# Minibinder design against an Lrp/AsnC family transcriptional regulator

Target, from Pseudomonadota: MTKAADIDDHDVRILNALNEDGRISWRDLSDRIGLSLTPTLRRVRRLEESGIIRGYSARLDRDRLVGAMTVFITVTMERQIDDVLRAFEAKIGAQAEIVSAFLVTGVSDYLIHAAVRDLEHYRDLLAELTRIPGVAHIQSSFALKAITPLETGNLRPLHVPEPCVPEEGE

Starting minibinder, 77 residues: GGRRGSRRRRRRRELQEQLERIDLMIIILKLLRKKAAAAGDTSLQSIEAKTKFANFMLKHFNNPEDLEKIVEELEAQ

Predicted complex (target, then binder):
């Protein structure tokens, strides 16, 4: 059973380095965290196997690839029927324009973050949403300024649980 | 029945009006950009200007009739 205190200061440094540059060489990583290559690789493998590192991916310029107009769309459904909600969620999950979407509390049922090229693209997206069965109301707000944009930044300092006593002679 | 059918027709009408509103907003933006271009002003071509325009129009004009009046006024100029 993995203990809650399996992450130590070296592990945090590894995670920050990989979050900054997922293609960092193992040599540069080991130099940066102050360990030799073998214990560094062992720690990376453990972090991957435990699921703390969920994978690696490229950071993409969505403005150039999809569109630079950011819109937040709230959707209210006629009824909260599971089959209707699942069908809606499947439909929006297939849309390339949708960056993220959430079932939310409050007067609306869904909050959707989308990226579009222009008002014509937005109009086409809106038309698709209005055709989904069960949609009762849609309201949109375009983002004027990204204050904290979709973040790929470093791991912020958090309280790190105290390390467990290791069994190996590291 | 009738009461449930009346609500569905009203909601479908409201959704269709949102689409008509967006179509009219696009026409208005094109007319404003044409007028601005004639005066050598390209500021309405930026993403920032389009976004501010979209938010202003969505916030202040709730139905297509208001936007139709604006189109008529701009075309009369």
């Amino acid at each position: 059973m993995t203990k809650a205190a399996d992450i130590d200061d070296h592990d945090v440094r590894i995670l920050n380095a990989l979050n900054e540059d997922g293609r960092i060489s193992w040599r540069d990583l080991s130099d940066r965290i102050g360990l030799s290559l073998t214990p560094t690789l062992r720690r990376v493998r453990r972090l991957e196997e435990s699921g703390i590192i969920r994978g690696y991916s490229a950071r993409l310029d969505r403005d150039r690839l999809v569109g630079a107009m950011t819109v937040f769309i709230t959707v209210t459904m006629e009824r909260q029927i599971d089959d209707v909600l699942r069908a809606f969620e499947a439909k929006i999950g297939a849309q390339a324009e949708i960056v993220s979407a959430f079932l939310v509390t409050g007067v609306s049922d869904y909050l959707i973050h989308a990226a579009v090229r222009d008002l014509e693209h937005y109009r086409d997206l809106l038309a698709e949403l209005t055709r989904i069965p069960g949609v009762a109301h849609i309201q949109s707000s375009f983002a004027l300024k990204a204050i904290t944009p979709l973040e790929t930044g470093n791991l912020r300092p958090l309280h790190v649980p105290e390390p467990c006593v290791p069994e190996e002679g590291e | 029945g009738g009461r449930r059918g009346s609500r569905r027709r009203r909601r479908r009408r409201e959704l269709q009006e949102q689409l008509e509103r967006i179509d009219l907003m696009i026409i208005i933006l094109k007319l404003l950009r044409k007028k601005a271009a004639a005066a050598g002003d390209t500021s309405l071509q930026s993403i920032e200007a389009k976004t501010k325009f979209a938010n202003f129009m969505l916030k202040h004009f709730n139905n297509p009739e208001d936007l139709e009046k604006i189109v008529e006024e701009l075309e009369a100029q």

The site on the target includes a helical face from L119 to T130, strand residues M69, A136 to I138 and S140 to F142, and loop residues such as A68, E78 and L144. Binder helix 1 lies along the helical face, starting with salt bridges from R11, D23 and K30 to the target's E78, R123 and E120, respectively. Binder helix 2 mainly covers target residues M69, F142 and L144.

All structures and binding changes here are computed by a model, not measured. Each variant is built on the running best, initially the starting design, and compared with it. Swaps always refer to binder residues.

## 1. I26M/L29F

The I26M/L29F variant is predicted to bind the target worse and is dropped. On helix 1, I26 rests against the target's L119, E120 and R123, while L29 only grazes L119. The variant has no reliable modelled pose. A flexible methionine or a bulky phenylalanine may fit poorly around L119, but their effects cannot be separated.

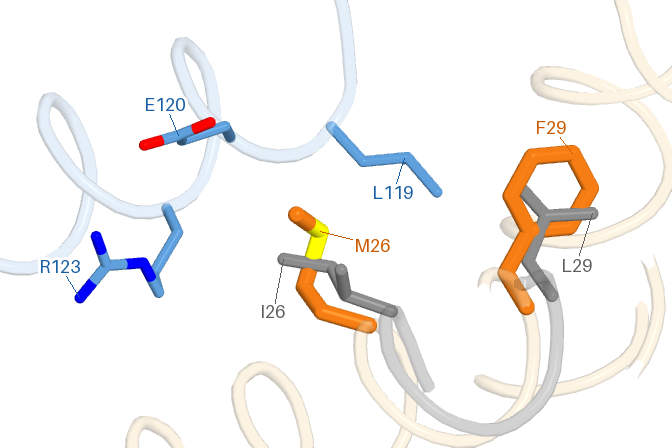
I26M/L29F near target L119, E120 and R123, with old side chains gray, new ones orange and target residues blue. Here and below, any dashes link polar atoms that lie close in one sampled model; only those that persist from model to model count as bonds in the text.

## 2. L15H/L29P/A54L

With L15H/L29P/A54L, predicted binding goes down sharply, and the model cannot place the binder with confidence. Binder L15 normally sits against target T130 and I138, and A54 against F142. Histidine makes the first spot more polar, leucine may crowd the second, and proline at 29 could break helix 1. Any of these might account for the loss.

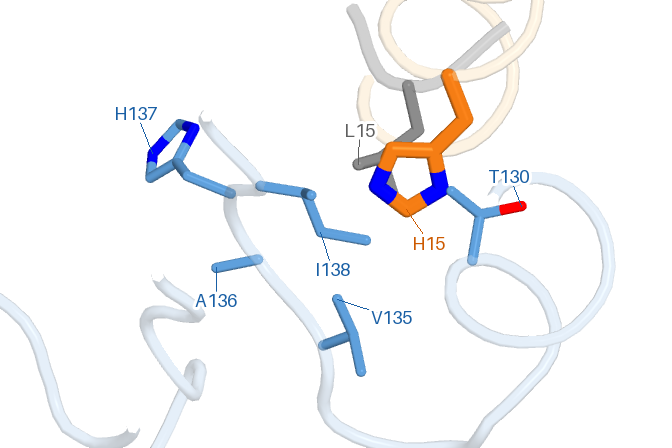
L15H beside target T130, V135, A136, H137 and I138.

## 3. R11K/I22Y/D23Q

Given R11K/I22Y/D23Q, the model expects greatly diminished binding. No trustworthy pose emerges. Lysine keeps the charge with which R11 pairs with target E78, but glutamine cannot reproduce the D23 salt bridge to target R123. Tyrosine may also be too large for the place I22 occupies against the target's Y122 and R123.

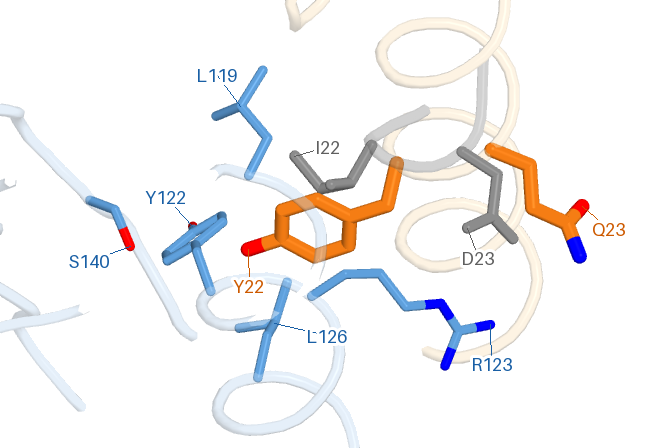
I22Y/D23Q laid onto the earlier design's pose, with target L119, Y122, R123, L126 and S140.

## 4. R8A/R11A

The R8A/R11A variant is a keeper, predicted to bind better, and becomes the running best. Both helix 1 arginines lose their contact with target E78, including the R11 salt bridge, and A11 just brushes target A136.

The pose shifts. Binder L15 gains target H137, F53 gains M69, and A54 moves from F142 to L144, while I47 leaves A68 and T51 leaves L144. Shedding long, charged side chains may let the binder settle in a way that outweighs the lost ion pair.

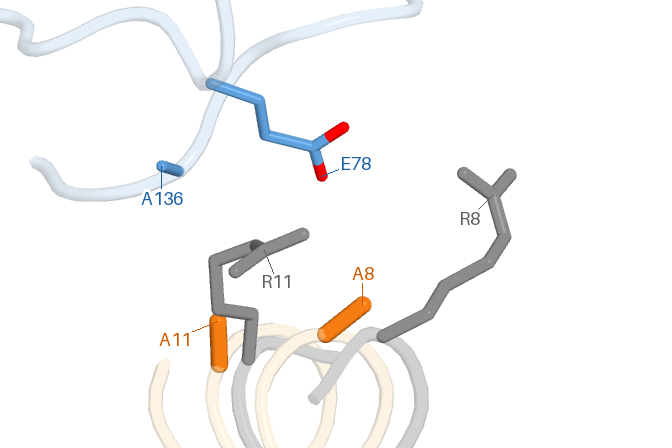
R8A/R11A near target E78 and A136.

## 5. A11M/A54P

Under A11M/A54P, computed binding falls steeply, leaving the pose uncertain. Methionine lengthens the side chain beside target A136, and proline replaces an alanine that lies against target L144. Proline lacks the backbone NH needed within a helix, so distortion of helix 2 is a plausible cause, though neither swap is tested alone.

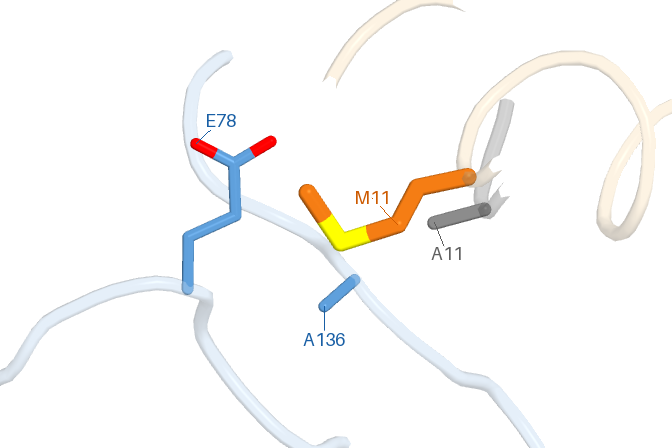
A11M near target E78 and A136.

## 6. L15K/F53N

For L15K/F53N, the model expects diminished binding. Binder K15 keeps the contact with target T130 and hydrogen bonds to the V135 backbone, but gives up the leucine's packing on H137 and I138. On helix 2, N53 loses the phenylalanine's hold on target M69 and L119, and M57 comes away from L144. Binder K50 gains a salt bridge to target D63, yet the new polar contacts apparently do not repay the lost hydrophobic packing.

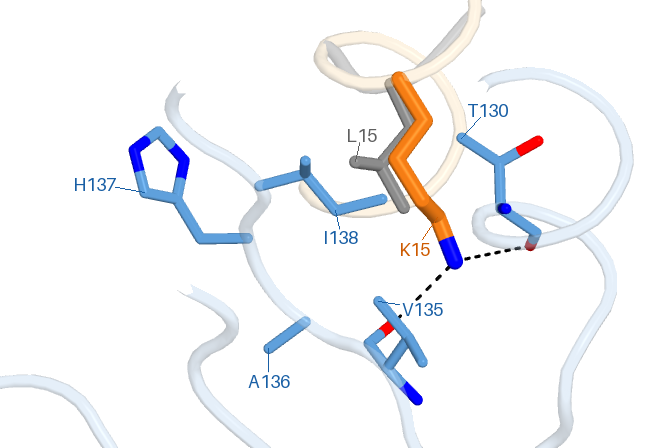
L15K with target T130, V135, A136, H137 and I138.

## 7. A11L/M57V/L58K

The A11L/M57V/L58K variant is dropped, with far worse predicted binding and no dependable pose. In the running best, M57 reaches the target's L119, F142 and L144, and L58 also leans on L144. Valine shortens that reach and lysine brings charge to a nonpolar patch, either of which could hurt. The part played by leucine at 11, beside target A136, is unresolved.

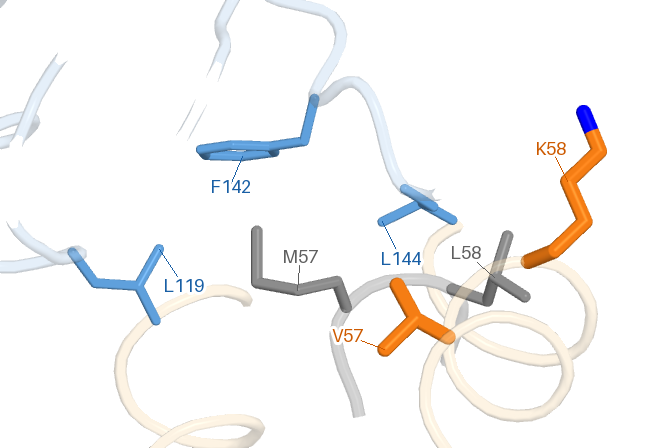
M57V/L58K against target L119, F142 and L144.

## 8. Q18E/I26E/K30H

Expected binding drops a long way with Q18E/I26E/K30H, and the model finds no convincing placement. All three swaps alter helix 1 contacts. Glutamate at 18 lacks the amide with which glutamine hydrogen bonds to the target's I138 backbone. Glutamate at 26 would put negative charge beside target L119 and E120, just as the mostly neutral histidine at 30 removes the lysine that pairs with E120. Repulsion there is one possible explanation.

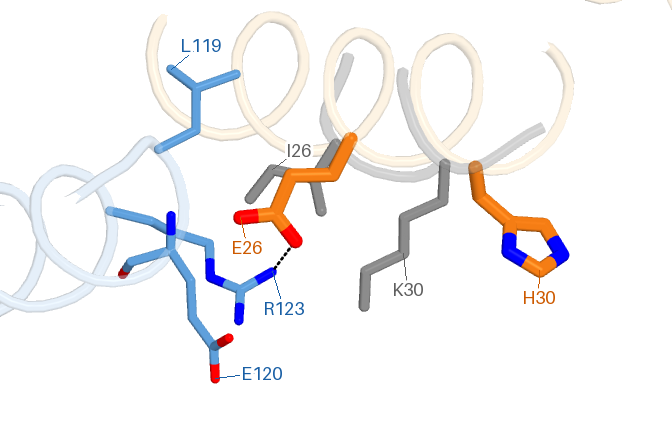
I26E/K30H near target L119, E120 and R123.

## 9. I26P

Given I26P, the model expects much weaker binding and cannot settle on a pose. This single swap shows that position 26 is sensitive. Proline probably does double damage, disrupting helix 1 and removing the isoleucine's packing against target L119, E120 and R123.

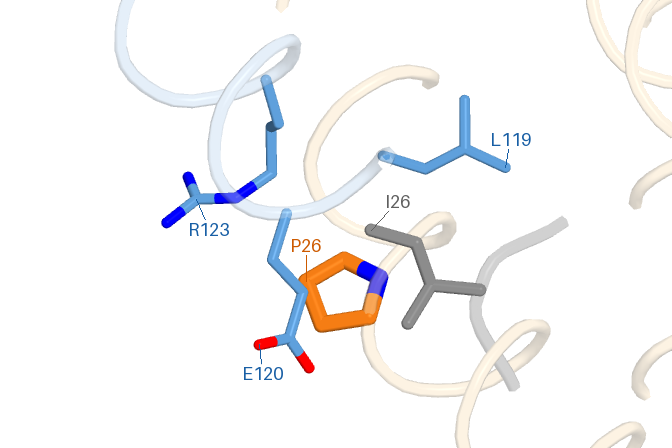
I26P beside target L119, E120 and R123.

## 10. K50V

The K50V variant is predicted to bind better and takes over as the running best. On helix 2, K50 makes no lasting contact with the target, whereas V50 nestles against M69 and L119. A compact hydrophobic side chain seems to suit these two nonpolar residues.

Neighboring contacts adjust. Binder I47 picks up target A68 and M69, and T51 picks up F142, while F53 releases M69, A54 releases L144 and M57 releases L119.

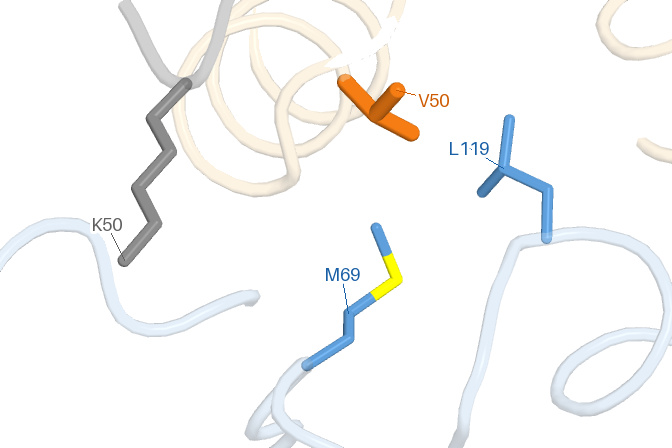
K50V with target M69 and L119, the old binder laid onto the new pose.

## 11. Q18D/I22V/K52R

With Q18D/I22V/K52R, predicted binding goes up, and all three swaps carry forward. Binder D18 gives up the hydrogen bond to the target's I138 backbone and only skims L126 and I138. The smaller V22 still meets target Y122 and R123, and R52 touches L144 as lightly as the lysine does. These contacts do not explain the gain, but they suggest that the hydrogen bond is dispensable.

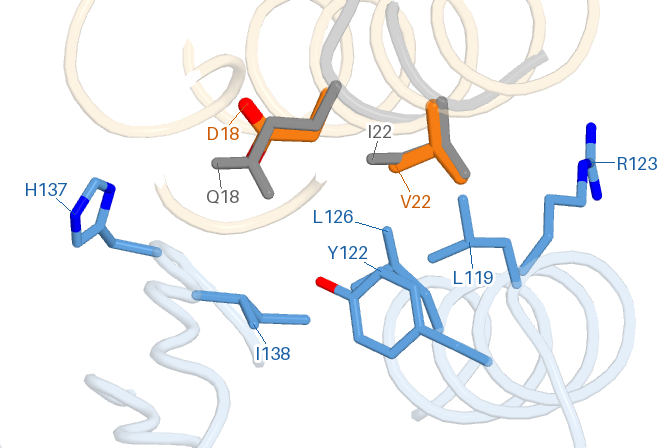
Q18D/I22V with target L119, Y122, R123, L126, H137 and I138.

## 12. I26L/T51S/L58R

For I26L/T51S/L58R, the model expects severely diminished binding. Binder L26 meets the same target residues as isoleucine: L119, E120 and R123. The visible losses are on helix 2, where S51 and R58 only glance off the target, in place of threonine packed against F142 and L144 and leucine against F142. More polar side chains may suit this patch poorly, although a cost from the changed branching at 26 cannot be excluded.

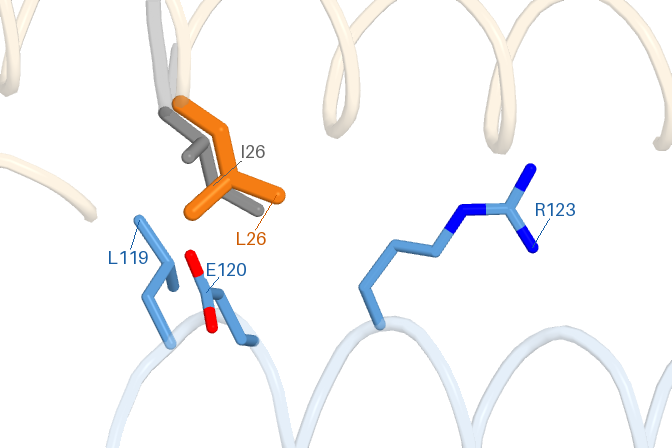
I26L against target L119, E120 and R123.

## 13. I27K/I47V/T51A

The I27K/I47V/T51A variant is kept as the running best, with better predicted binding. Position 27 has no stable target contact either way, so lysine may simply suit an exposed site. Binder V47 retains target A68 and M69, while A51 has only light contact with F142, A143 and L144. Alanine favors a helix more than threonine does, which could help, but no swap is isolated. Close packing at 51 appears unnecessary.

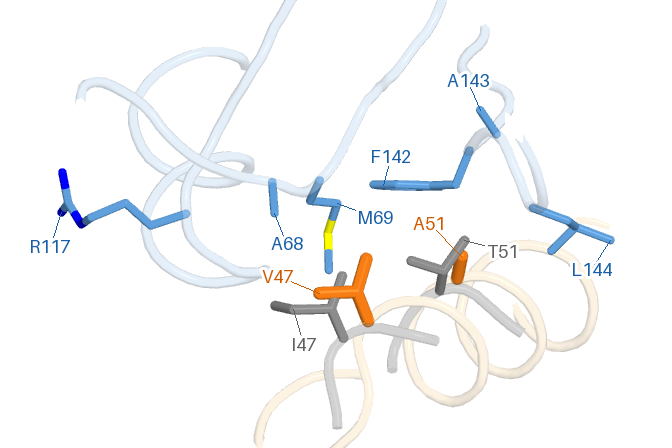
I47V/T51A with target A68, M69, R117, F142, A143 and L144.

## 14. A11I

With A11I, computed binding stays about level, so alanine remains. Isoleucine keeps the contact with target A136 and extends to E78, without evident benefit. Because a larger hydrophobic residue fits here, bulk at 11 alone is unlikely to explain variants 5 and 7.

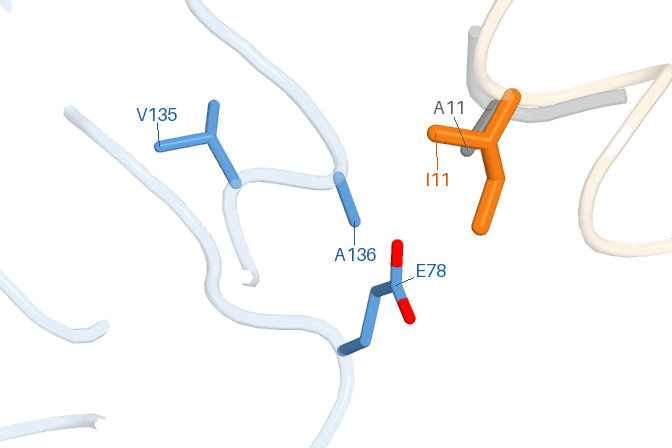
A11I near target E78, V135 and A136.

## 15. A8S/D23L/L29E

Given A8S/D23L/L29E, the model expects diminished binding. Binder S8 adds a hydrogen bond to target E78, and E29, like the leucine it replaces, is only marginally in contact with L119. The clearest loss is at 23, where leucine cannot form the salt bridge to target R123 and hardly reaches it. That is the likeliest cause, though the other swaps may contribute.

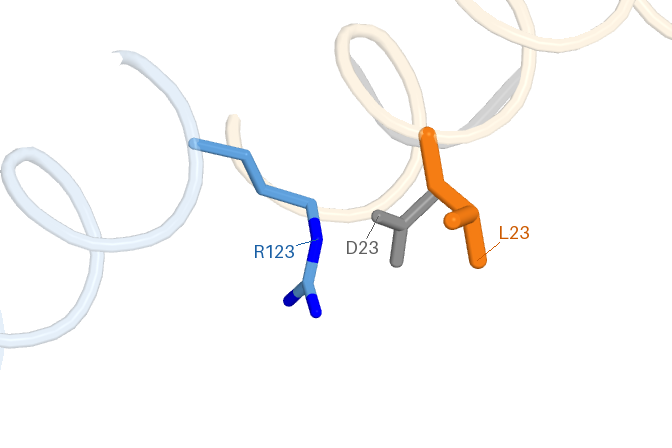
D23L beside target R123.

## 16. R52W

The R52W variant brings no real predicted gain or loss and is not carried forward. Arginine lies against target L144 in the running best, whereas tryptophan makes only slight contact, and binder F53 slips off target L119. A large aromatic ring apparently finds nothing extra to grip here.

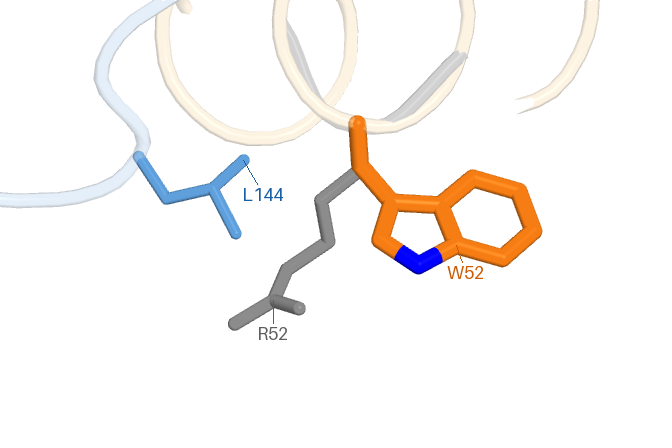
R52W next to target L144.

## 17. A8R

With A8R, expected binding essentially stays put, and the running best is unchanged. Where alanine just grazes target E78, arginine forms a salt bridge, but it also approaches the like-charged target R79, and the two effects may cancel. Binder L19 gains contact with target R123 as well. The result hints that the gain in variant 4 owes more to R11A, although the rest of the binder has changed since.

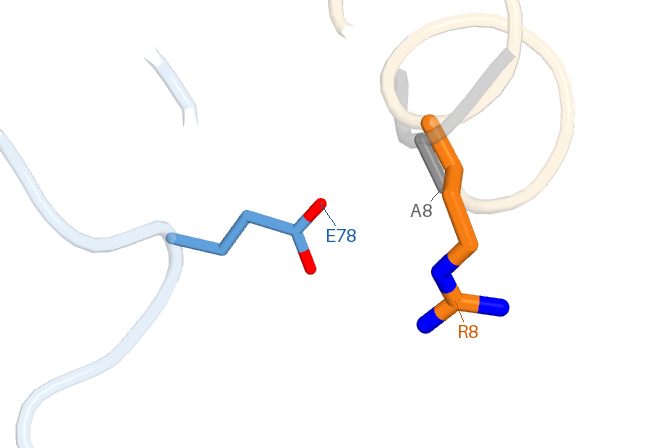
A8R near target E78.

## The overall best design

Variant 13 is the overall best, carrying R8A/R11A/Q18D/I22V/I27K/I47V/K50V/T51A/K52R. It is predicted to bind far better than the starting design, and its interface is modelled with confidence.

Final sequence: GGRRGSRARRARRELQEDLERVDLMIKILKLLRKKAAAAGDTSLQSVEAVARFANFMLKHFNNPEDLEKIVEELEAQ

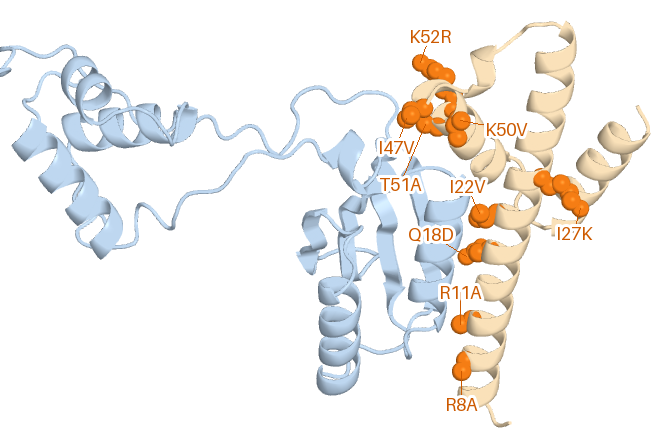
The whole final complex, with the target pale blue, the binder pale orange and side chains that differ from the start as orange spheres.

## What the target wants from a binder

The predictions favor a mostly hydrophobic interface on two intact helices. On helix 1, L15 covers target T130, V135, H137 and I138, and L19 covers L126, A127 and T130. A compact V22 meets Y122 and R123, while M25 and I26 lie against L119. Charge is favored where it has a partner on the helical face: binder D23 with target R123, and binder K30 with target E120.

On helix 2, the predictions favor nonpolar side chains: V47 against target A68 and M69, V50 against M69 and L119, F53 against L119, and A54 against F142. Binder N55 adds a hydrogen bond to the F142 backbone. The support is most direct for valine at 50 and for isoleucine over proline at 26, since most other preferences rest on combined swaps or modelled contacts.

Alanine suffices at binder positions 8, 11 and 51, and neither extra contact with target E78 nor tryptophan at 52 brings a predicted benefit. The predictions argue against proline within either helix, polar replacements at 15, 26, 53 and 58, and removing the charges at 23 and 30.